A nanobody against the helices and tail of ZapA

A surface that mixes aromatic rings with charged side chains asks a binder to bury the former without stranding the latter away from water. The site studied here, on the bacterial cell division protein ZapA, posed that problem across two helical stretches and an acidic tail. All structures and outcomes below came from computational prediction, and none was tested in the laboratory.

Target sequence: MKSIKIKIYNREYNIKTDADEEYIHSLASFLEQRLKENTSQVIDLNIPYPLLLAVFKIADDFFRTKTELEEFKKRAEDRSKQLVQILDDALKNGDSRSAAPSEVSKPARQPGDQQEELFK

Starting nanobody: QVQLVESGGGLVQAGGSLRLSCAASGYPFGFLRMGWYRQAPGKERELVAGIKILDGTTYYADSVKGRFTISRDNAKNTVYLQMNSLKPEDTAVYYCAARIVSYGRTIYWGQGTQVTVSS

Computed backbone of the complex, before any changes:
């Protein structure tokens, strides 16, 4: 568990979590934006800490599931494109061409493929 | 689903400039890291520049520092790569890339745009 400082409006909160710090700040920004959408006036808002933690947990559950869904959709789309390509090649191969070489733009099949952990 | 749409590539003489754009959709922008990779013929794809969308933290490959600038426009969900003082060595297909912060391990790729720098 580490303590991450976030700011919502003009108040700071310490969130104890094992989650990545960049992600926690993204969650905090998301929550602040949703608060702004539901009020026409910025005031000194003091969020009770237990409520803040509960909202963070709900948001985390949402974004964990959303990310899993996005990655599932990506895999399904990649599979569908492969199938379409195979069918297109078979239809053109009434011309006798049998396989589309995939000019493989990285056929990343598995979560945890370590191609680029990212920009850091 | 995360979608990336690139524009701005083309042919330019050495010493010239180009600006690439990449519009992102299908996921909240502030949860993304975005950047640009490039791949020259016969070479592996390499990260050129990157940006954390939430706080604007940037990364540049040594070969482009001082010449390329990455930036973002949160209102348009768009990342830009300003490429100045272009060299023939910068000739490559440039790909916009994105990753979802924390839980995401997949890199989402744009279609690529050709940049050609003539001497």
């Amino acid at each position: 568990m580490k303590s991450i400082k976030i700011k919502i409006y003009n108040r700071e909160y310490n969130i104890k979590t094992d989650a990545d710090e960049e992600y926690i700040h993204s969650l905090a920004s998301f929550l602040e934006q949703r608060l702004k959408e539901n009020t026409s006036q910025v005031i000194d808002l003091n969020i009770p800490y237990p409520l803040l933690l509960a909202v963070f947990k709900i948001a985390d559950d949402f974004f964990r599931t959303k990310t899993e869904l996005e990655e599932f959709k990506k895999r399904a789309e990649d599979r569908s494109k492969q199938l379409v390509q195979i069918l297109d090649d078979a239809l053109k191969n009434g011309d006798s061409r049998s396989a589309a070489p995939s000019e493989v733009s990285k056929p990343a099949r598995q979560p945890g493929d370590q191609q680029e952990e990212l920009f850091k | 689903q995360v979608q990336l749409v690139e524009s701005g590539g083309g042919l330019v003489q050495a010493g010239g400039s180009l600006r690439l754009s990449c519009a992102a959709s299908g996921y909240p922008f502030g949860f993304l890291r975005m950047g640009w990779y490039r791949q020259a013929p016969g070479k592996e794809r390499e990260l050129v520049a990157g940006i954390k969308i939430l706080d604007g933290t940037t990364y540049y490959a040594d070969s482009v520092k001082g010449r390329f600038t990455i930036s973002r426009d949160n209102a348009k969900n768009t990342v830009y790569l300003q490429m100045n003082s272009l060299k023939p060595e910068d000739t490559a297909v440039y790909y916009c890339a994105a990753r979802i912060v924390s839980y995401g391990r997949t890199i989402y790729w744009g279609q690529g745009t050709q940049v050609t720098v003539s001497s």

Residues were numbered sequentially along each chain, not by an antibody scheme. The nanobody's loops CDR1, CDR2 and CDR3 faced the target. Each variant was made from, and compared with, the best design so far.

The first variant had glutamine in place of Gly26 in CDR1, and glutamate and aspartate in place of Tyr103 and Tyr108 in CDR3. Predicted binding was weaker. Tyr103 had lain against the target's Tyr23, Arg64 and Thr67, hydrogen bonding to Asp60 and Arg64, whereas glutamate kept only a salt bridge to Arg64. Asp108 lost the target's Lys74, and Gln26 stayed peripheral. New charges apparently did not repay the loss of the rings, though the substitutions were not separated.

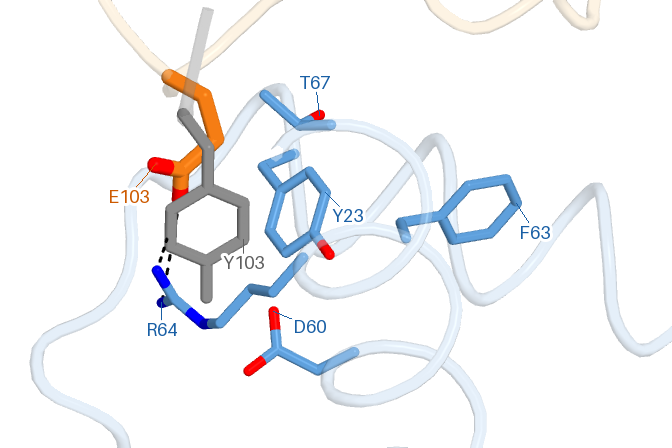
Glutamate in place of Tyr103 near Tyr23, Asp60, Phe63, Arg64 and Thr67, with the old side chain gray, the new one orange and target residues blue. In every panel, a dashed line is a polar contact in that particular model; some don't hold up in repeat predictions, and the text doesn't count them.

Tyrosine in place of Phe31, in CDR1, was predicted to destabilize the complex greatly. Phenylalanine had nestled among the target's Tyr23, Ser26, Leu27, Phe30 and Phe63, and the variant could not be placed reliably. A hydroxyl is probably costly in so nonpolar a pocket.

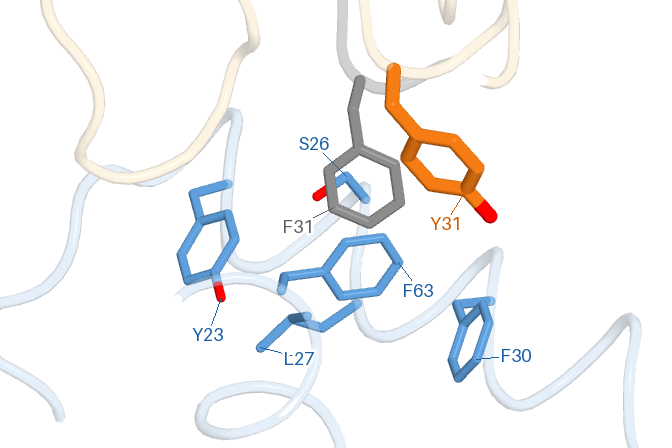
Tyrosine in place of Phe31, with the target's Tyr23, Ser26, Leu27, Phe30 and Phe63.

Asparagine in place of Gly50 in CDR2, with alanine and tyrosine in place of Ile100 and Thr106 in CDR3, weakened predicted binding. Asn50 gained a hydrogen bond to the backbone of Leu118 in the target's tail. However, Ala100 no longer reached the target's Glu70, and Tyr106 kept Lys74 but lost the backbone hydrogen bond to Glu71. Losses on the helix may have outweighed the gain on the tail.

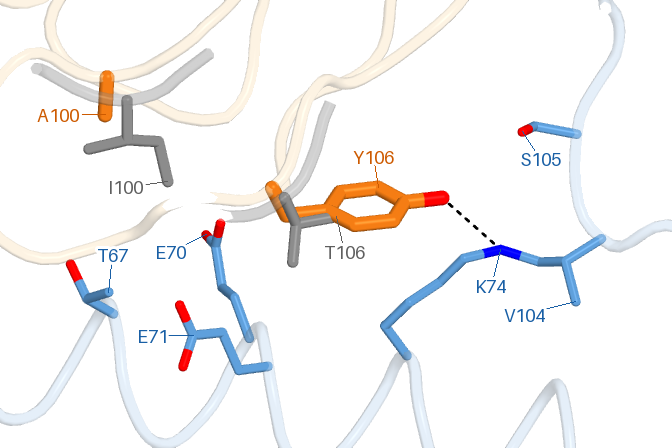
Tyrosine in place of Thr106 and alanine in place of Ile100, with the target's Thr67, Glu70, Glu71 and Lys74.

With aspartate in place of Tyr27, valine in place of Ile51 and glycine in place of Ser102, one in each loop, predicted binding was far weaker. No dependable arrangement emerged. Tyr27 had met the target's Lys66, Thr67 and Glu70, Ser102 had touched Tyr23, and Ile51 had only grazed Phe119. Trading a ring for a carboxylate beside Glu70 was one plausible cause.

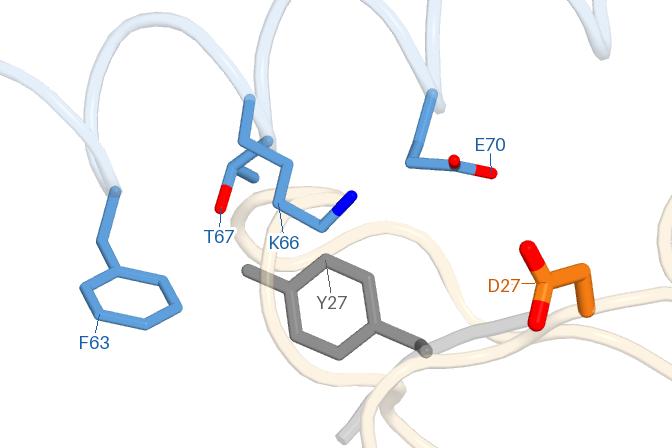
Aspartate in place of Tyr27, laid onto the earlier design's pose, with the target's Phe63, Lys66, Thr67 and Glu70.

Alanine in place of Val101, glutamine in place of Tyr103 and leucine in place of Tyr108 were together predicted to destabilize the complex severely. The binder's position became uncertain. Valine had rested on the target's Glu22 and Tyr23, so shrinking it while removing both rings probably stripped too much surface from CDR3.

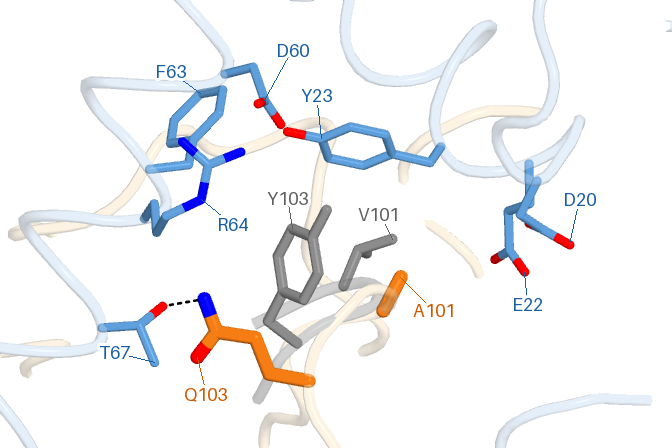
Glutamine in place of Tyr103 and alanine in place of Val101, with target residues including Glu22, Tyr23, Asp60 and Arg64.

Phenylalanine in place of Tyr27 was predicted to stabilize the complex, and this became the best design so far. The ring gave up its hydrogen bond to the target's Thr67, kept Lys66 and Glu70, and now met Phe63. Nonpolar contact seemed worth more here than the hydroxyl. Elsewhere, the binder's framework Tyr37 gained a hydrogen bond to the backbone of the target's Glu117.

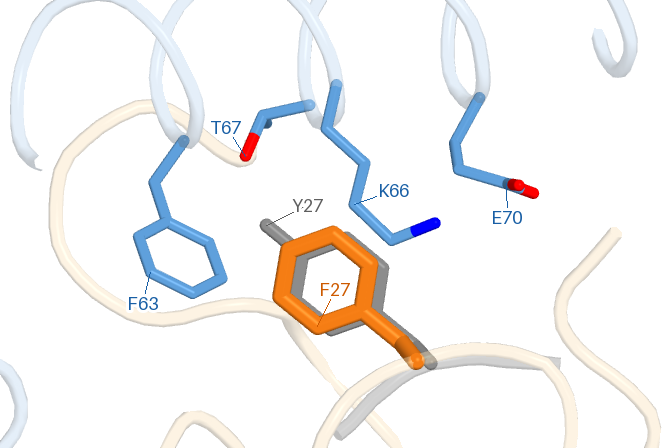
Phenylalanine in place of Tyr27, with the target's Phe63, Lys66, Thr67 and Glu70.

Asparagine in place of Ser102 strengthened predicted binding and was also carried forward. Both side chains touched the target's Tyr23. The binder's Pro28 gained contact with the target's Lys66, while its Tyr108 lost hydrogen bonds to the helix backbone, so the contacts offered no clear explanation.

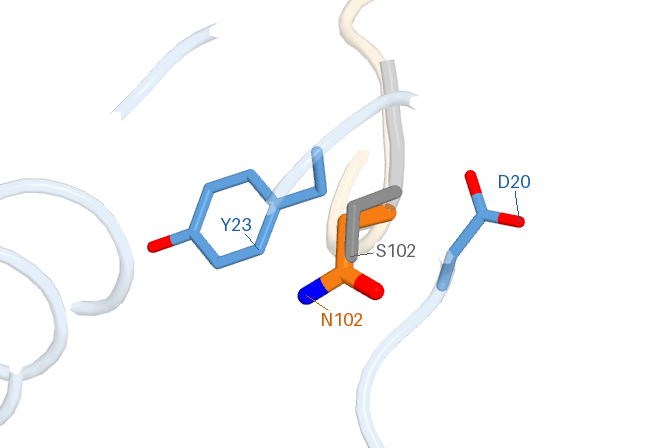
Asparagine in place of Ser102, with the target's Asp20 and Tyr23.

Histidine in place of Gly30 and lysine in place of Arg33 in CDR1, with phenylalanine in place of Tyr59 in CDR2, made predicted binding much weaker. Lys33 preserved the salt bridge to the target's Glu22, and Phe59 still met Phe119. His30, however, lost the backbone hydrogen bond that glycine had made to the target's Ser26. This close approach may leave little room for a side chain, although that substitution was not tested alone.

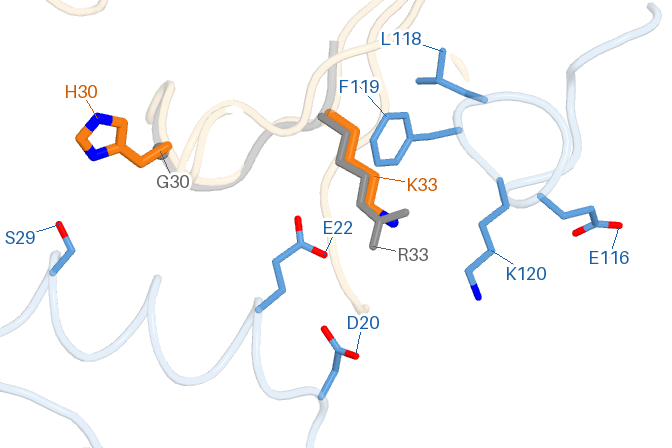
Lysine in place of Arg33 and histidine in place of Gly30, with target residues including Glu22, Ser29, Leu118 and Phe119.

Tyrosine in place of Leu32, in CDR1, was predicted to destabilize the complex markedly. Neither residue touched the target consistently, yet the binder's Pro28 lost the target's Lys66, and its Ile100 lost Thr67 and Glu70. The larger ring may have displaced the loops from within.

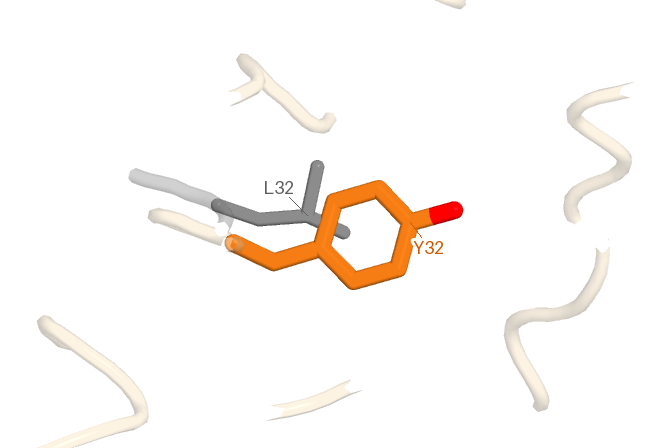
Tyrosine in place of Leu32, with no target residue near enough to be drawn.

Isoleucine in place of Leu54 and serine in place of Asp55 in CDR2, with leucine in place of Ile107 in CDR3, gave stronger predicted binding. All were retained in the new best design so far. Ile54 added the target's Glu22 to the existing contacts with His25 and Ser26. Leu107 extended from the target's Glu116 to Glu117 and Leu118, and formed a backbone hydrogen bond to Glu116. Position 55 made no lasting contact, though removing its charge might have helped near an acidic surface.

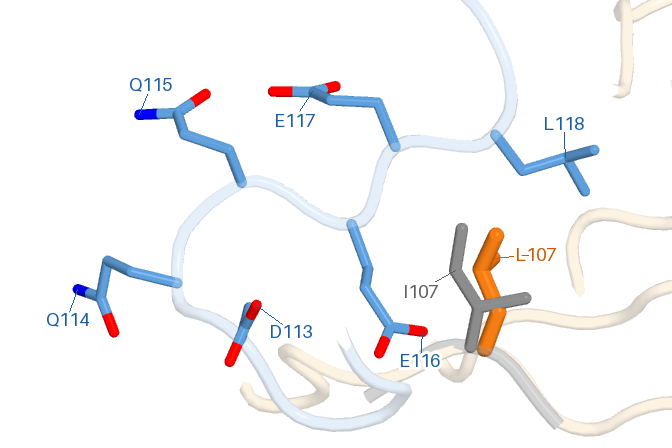
Leucine in place of Ile107, with target tail residues including Glu116, Glu117 and Leu118.

Arginine in place of Gly50 left predicted binding about the same and was not kept. Arginine lay against the target's Phe119, which glycine had scarcely reached, but the binder's Lys52 and Tyr59 lost that same ring. One contact seemed simply to replace others.

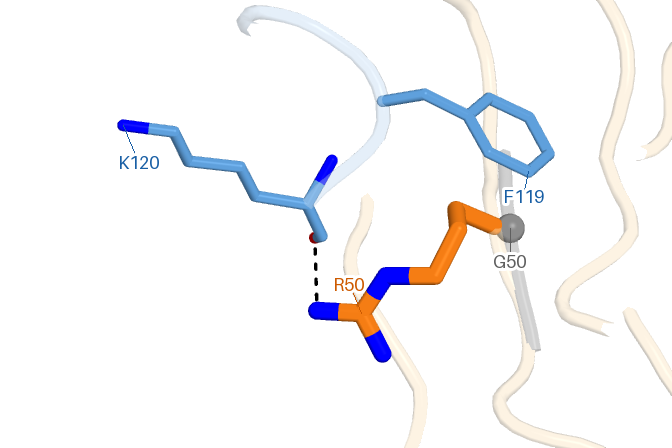
Arginine in place of Gly50, with the target's Phe119 and Lys120.

Lysine in place of Tyr59, arginine in place of Tyr103 and leucine in place of Gly104 weakened predicted binding sharply. Lys59 still touched the target's Phe119 and Leu104 met Glu71, but Arg103 held none of tyrosine's partners. The binder's Phe27 and Asn102 also lost the target's Phe63 and Tyr23, suggesting that the aromatic cluster had loosened.

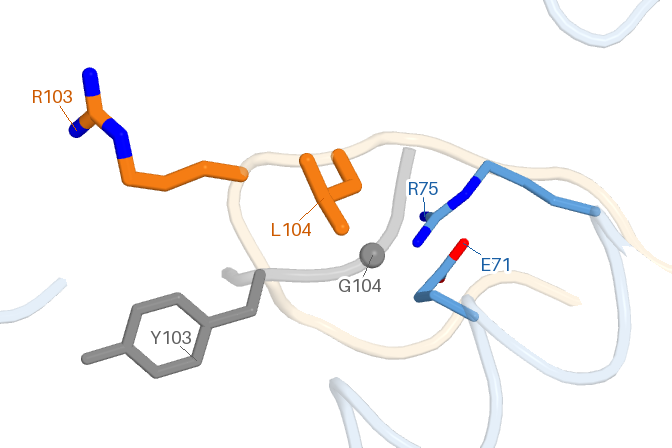
Arginine in place of Tyr103 and leucine in place of Gly104, with the old binder laid onto the new pose beside the target's Glu71 and Arg75.

Asparagine in place of Gly104 alone was predicted to destabilize the complex. Glycine had only skimmed the target's Thr67 and Glu71. Asparagine hydrogen bonded to Glu71, but the backbone of the binder's Arg105 and Thr106 stopped doing so. Glycine probably permitted a turn that presented this backbone to the carboxylate.

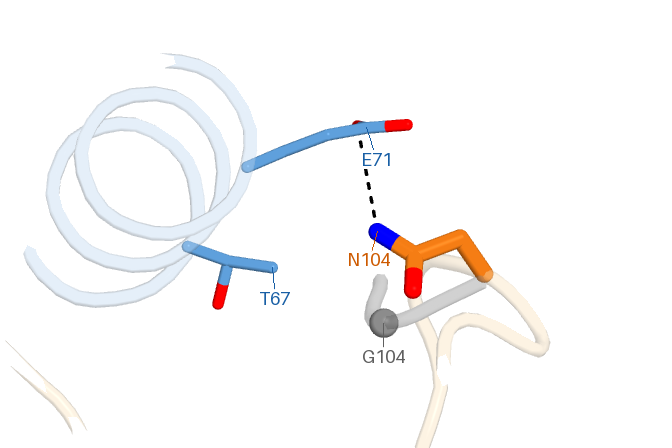
Asparagine in place of Gly104, with the target's Thr67 and Glu71.

Predicted binding was also weaker with serine in place of Tyr103. Tyrosine had spanned the target's Tyr23, Asp60, Phe63, Arg64 and Thr67, whereas serine made only a hydrogen bond to Glu71, and the neighbouring backbone bonds to that residue disappeared. This single substitution suggested that a hydroxyl was not enough without the ring that filled the site and carried it to Asp60.

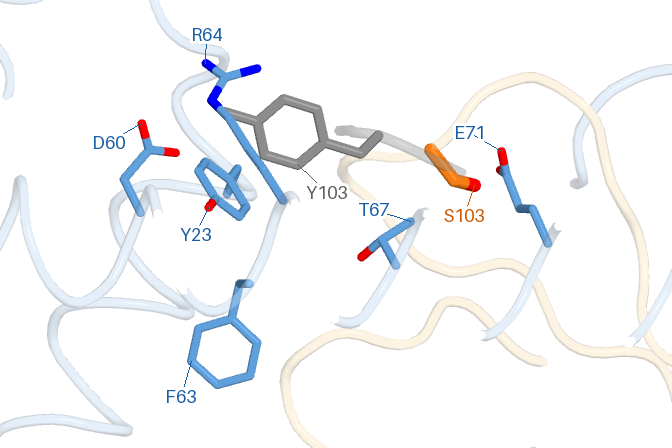
Serine in place of Tyr103, with the target's Tyr23, Asp60, Phe63, Arg64, Thr67 and Glu71.

Valine in place of Gly26, asparagine in place of Tyr103 and proline in place of Gly104 were predicted to destabilize the complex. Val26 remained marginal and Pro104 made no persistent contact. Asn103 met the target's Thr67 and Glu71 but left Tyr23, Asp60 and Phe63, consistent with a need for the ring.

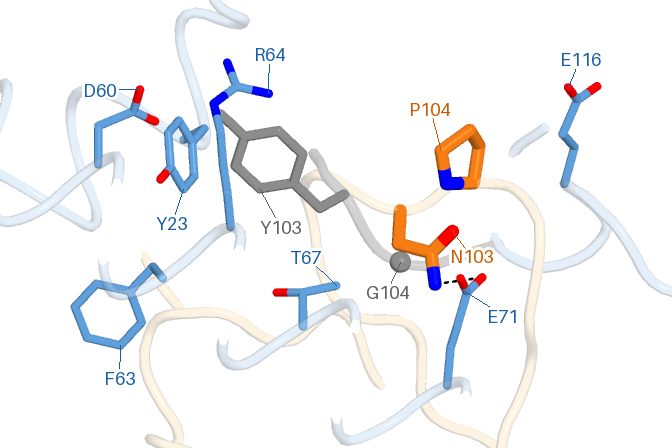
Asparagine in place of Tyr103 and proline in place of Gly104, with target residues including Tyr23, Asp60, Phe63 and Glu71.

Tyrosine in place of Asn102 made no appreciable difference to predicted binding and was set aside. It reached beyond the target's Tyr23 to Ala19 and Asp20, but extra contact at this edge apparently added little.

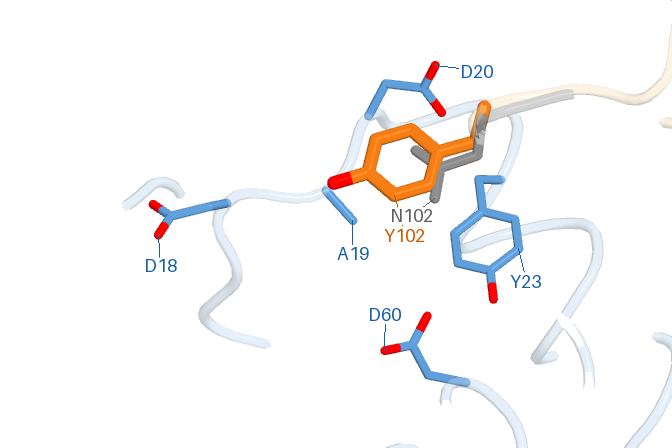
Tyrosine in place of Asn102, with target residues including Ala19, Asp20 and Tyr23.

Restoring isoleucine in place of Leu107 left predicted binding essentially unchanged, and leucine stayed. Isoleucine touched only the target's Glu117, giving up Glu116 and Leu118. The earlier joint gain therefore probably owed more to the binder's Ile54, Ser55 or both.

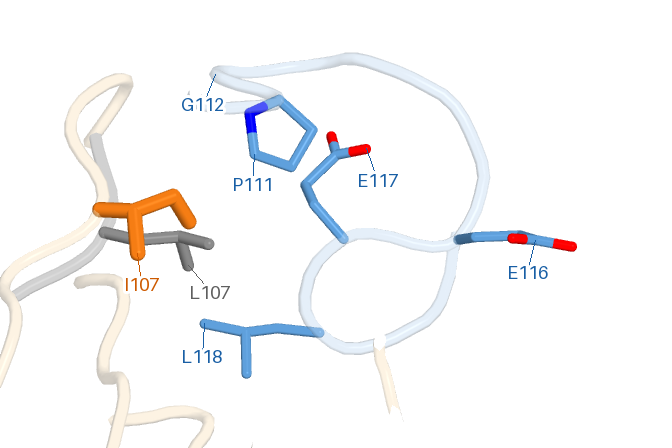
Isoleucine in place of Leu107, with target residues including Glu116, Glu117 and Leu118.

Lysine in place of Arg105, in CDR3, was predicted to be neutral and was not adopted. Both residues bonded to the target's Glu71 through their backbone, which plausibly made the choice between them unimportant.

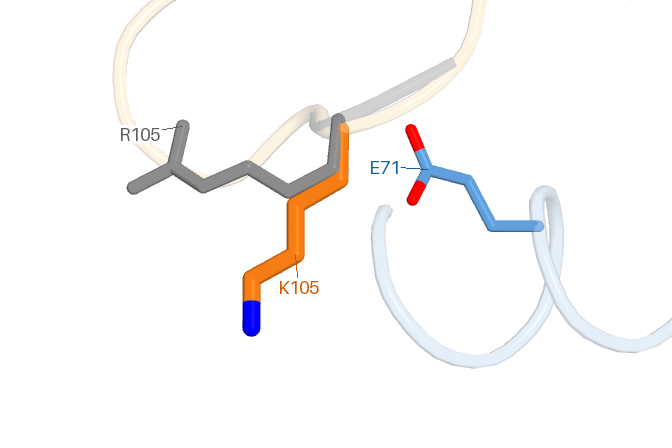
Lysine in place of Arg105, with the target's Glu71.

Tyrosine in place of Phe31, tried again in the improved design, weakened predicted binding. This time the ring sat among the same target residues as phenylalanine, but its hydroxyl gained no hydrogen bond, and the binder's Tyr103 lost the target's Phe63. An unpaired polar group in this pocket could explain both results.

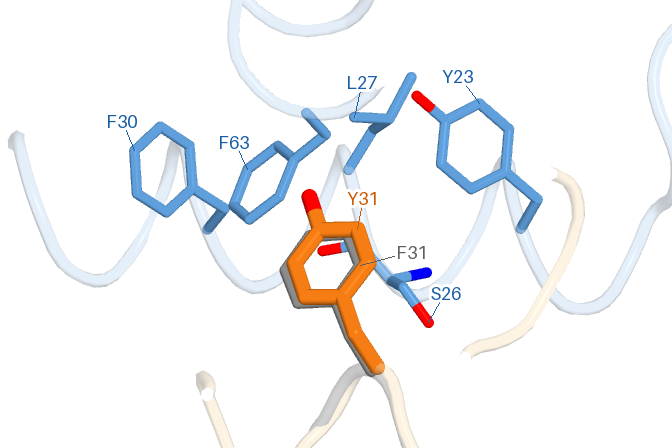
Tyrosine in place of Phe31 in the later design, with the target's Tyr23, Ser26, Leu27, Phe30 and Phe63.

The best design overall carried Phe27, Ile54, Ser55, Asn102 and Leu107. Its predicted binding was far stronger than that of the starting nanobody, and its interface was modelled with confidence.

Final nanobody: QVQLVESGGGLVQAGGSLRLSCAASGFPFGFLRMGWYRQAPGKERELVAGIKIISGTTYYADSVKGRFTISRDNAKNTVYLQMNSLKPEDTAVYYCAARIVNYGRTLYWGQGTQVTVSS

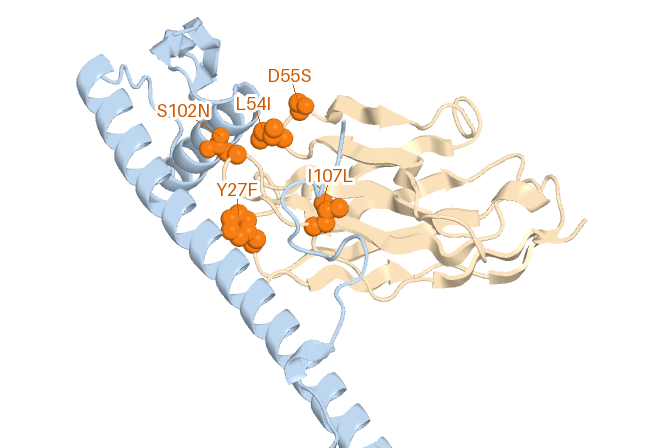
The final complex, with the target pale blue, the binder pale orange and the side chains that differ from the start as orange spheres.

The predictions favored an aromatic core around the target's Tyr23, Phe30 and Phe63, supplied by phenylalanine at binder positions 27 and 31 and by tyrosine at 103, whose hydroxyl reached the target's Asp60. They favored a binder with glycine at 104, leucine at 32, asparagine over serine at 102 and, less certainly, glycine at 30, isoleucine at 54 and serine at 55. A positive charge at binder position 33 paired with the target's Glu22, while added contacts with the tail brought no clear benefit of their own. The changes to avoid were a hydroxyl on the rings at 27 and 31, loss of the ring at 103, and extra bulk at 32 or 104, where it appeared to disturb the loops.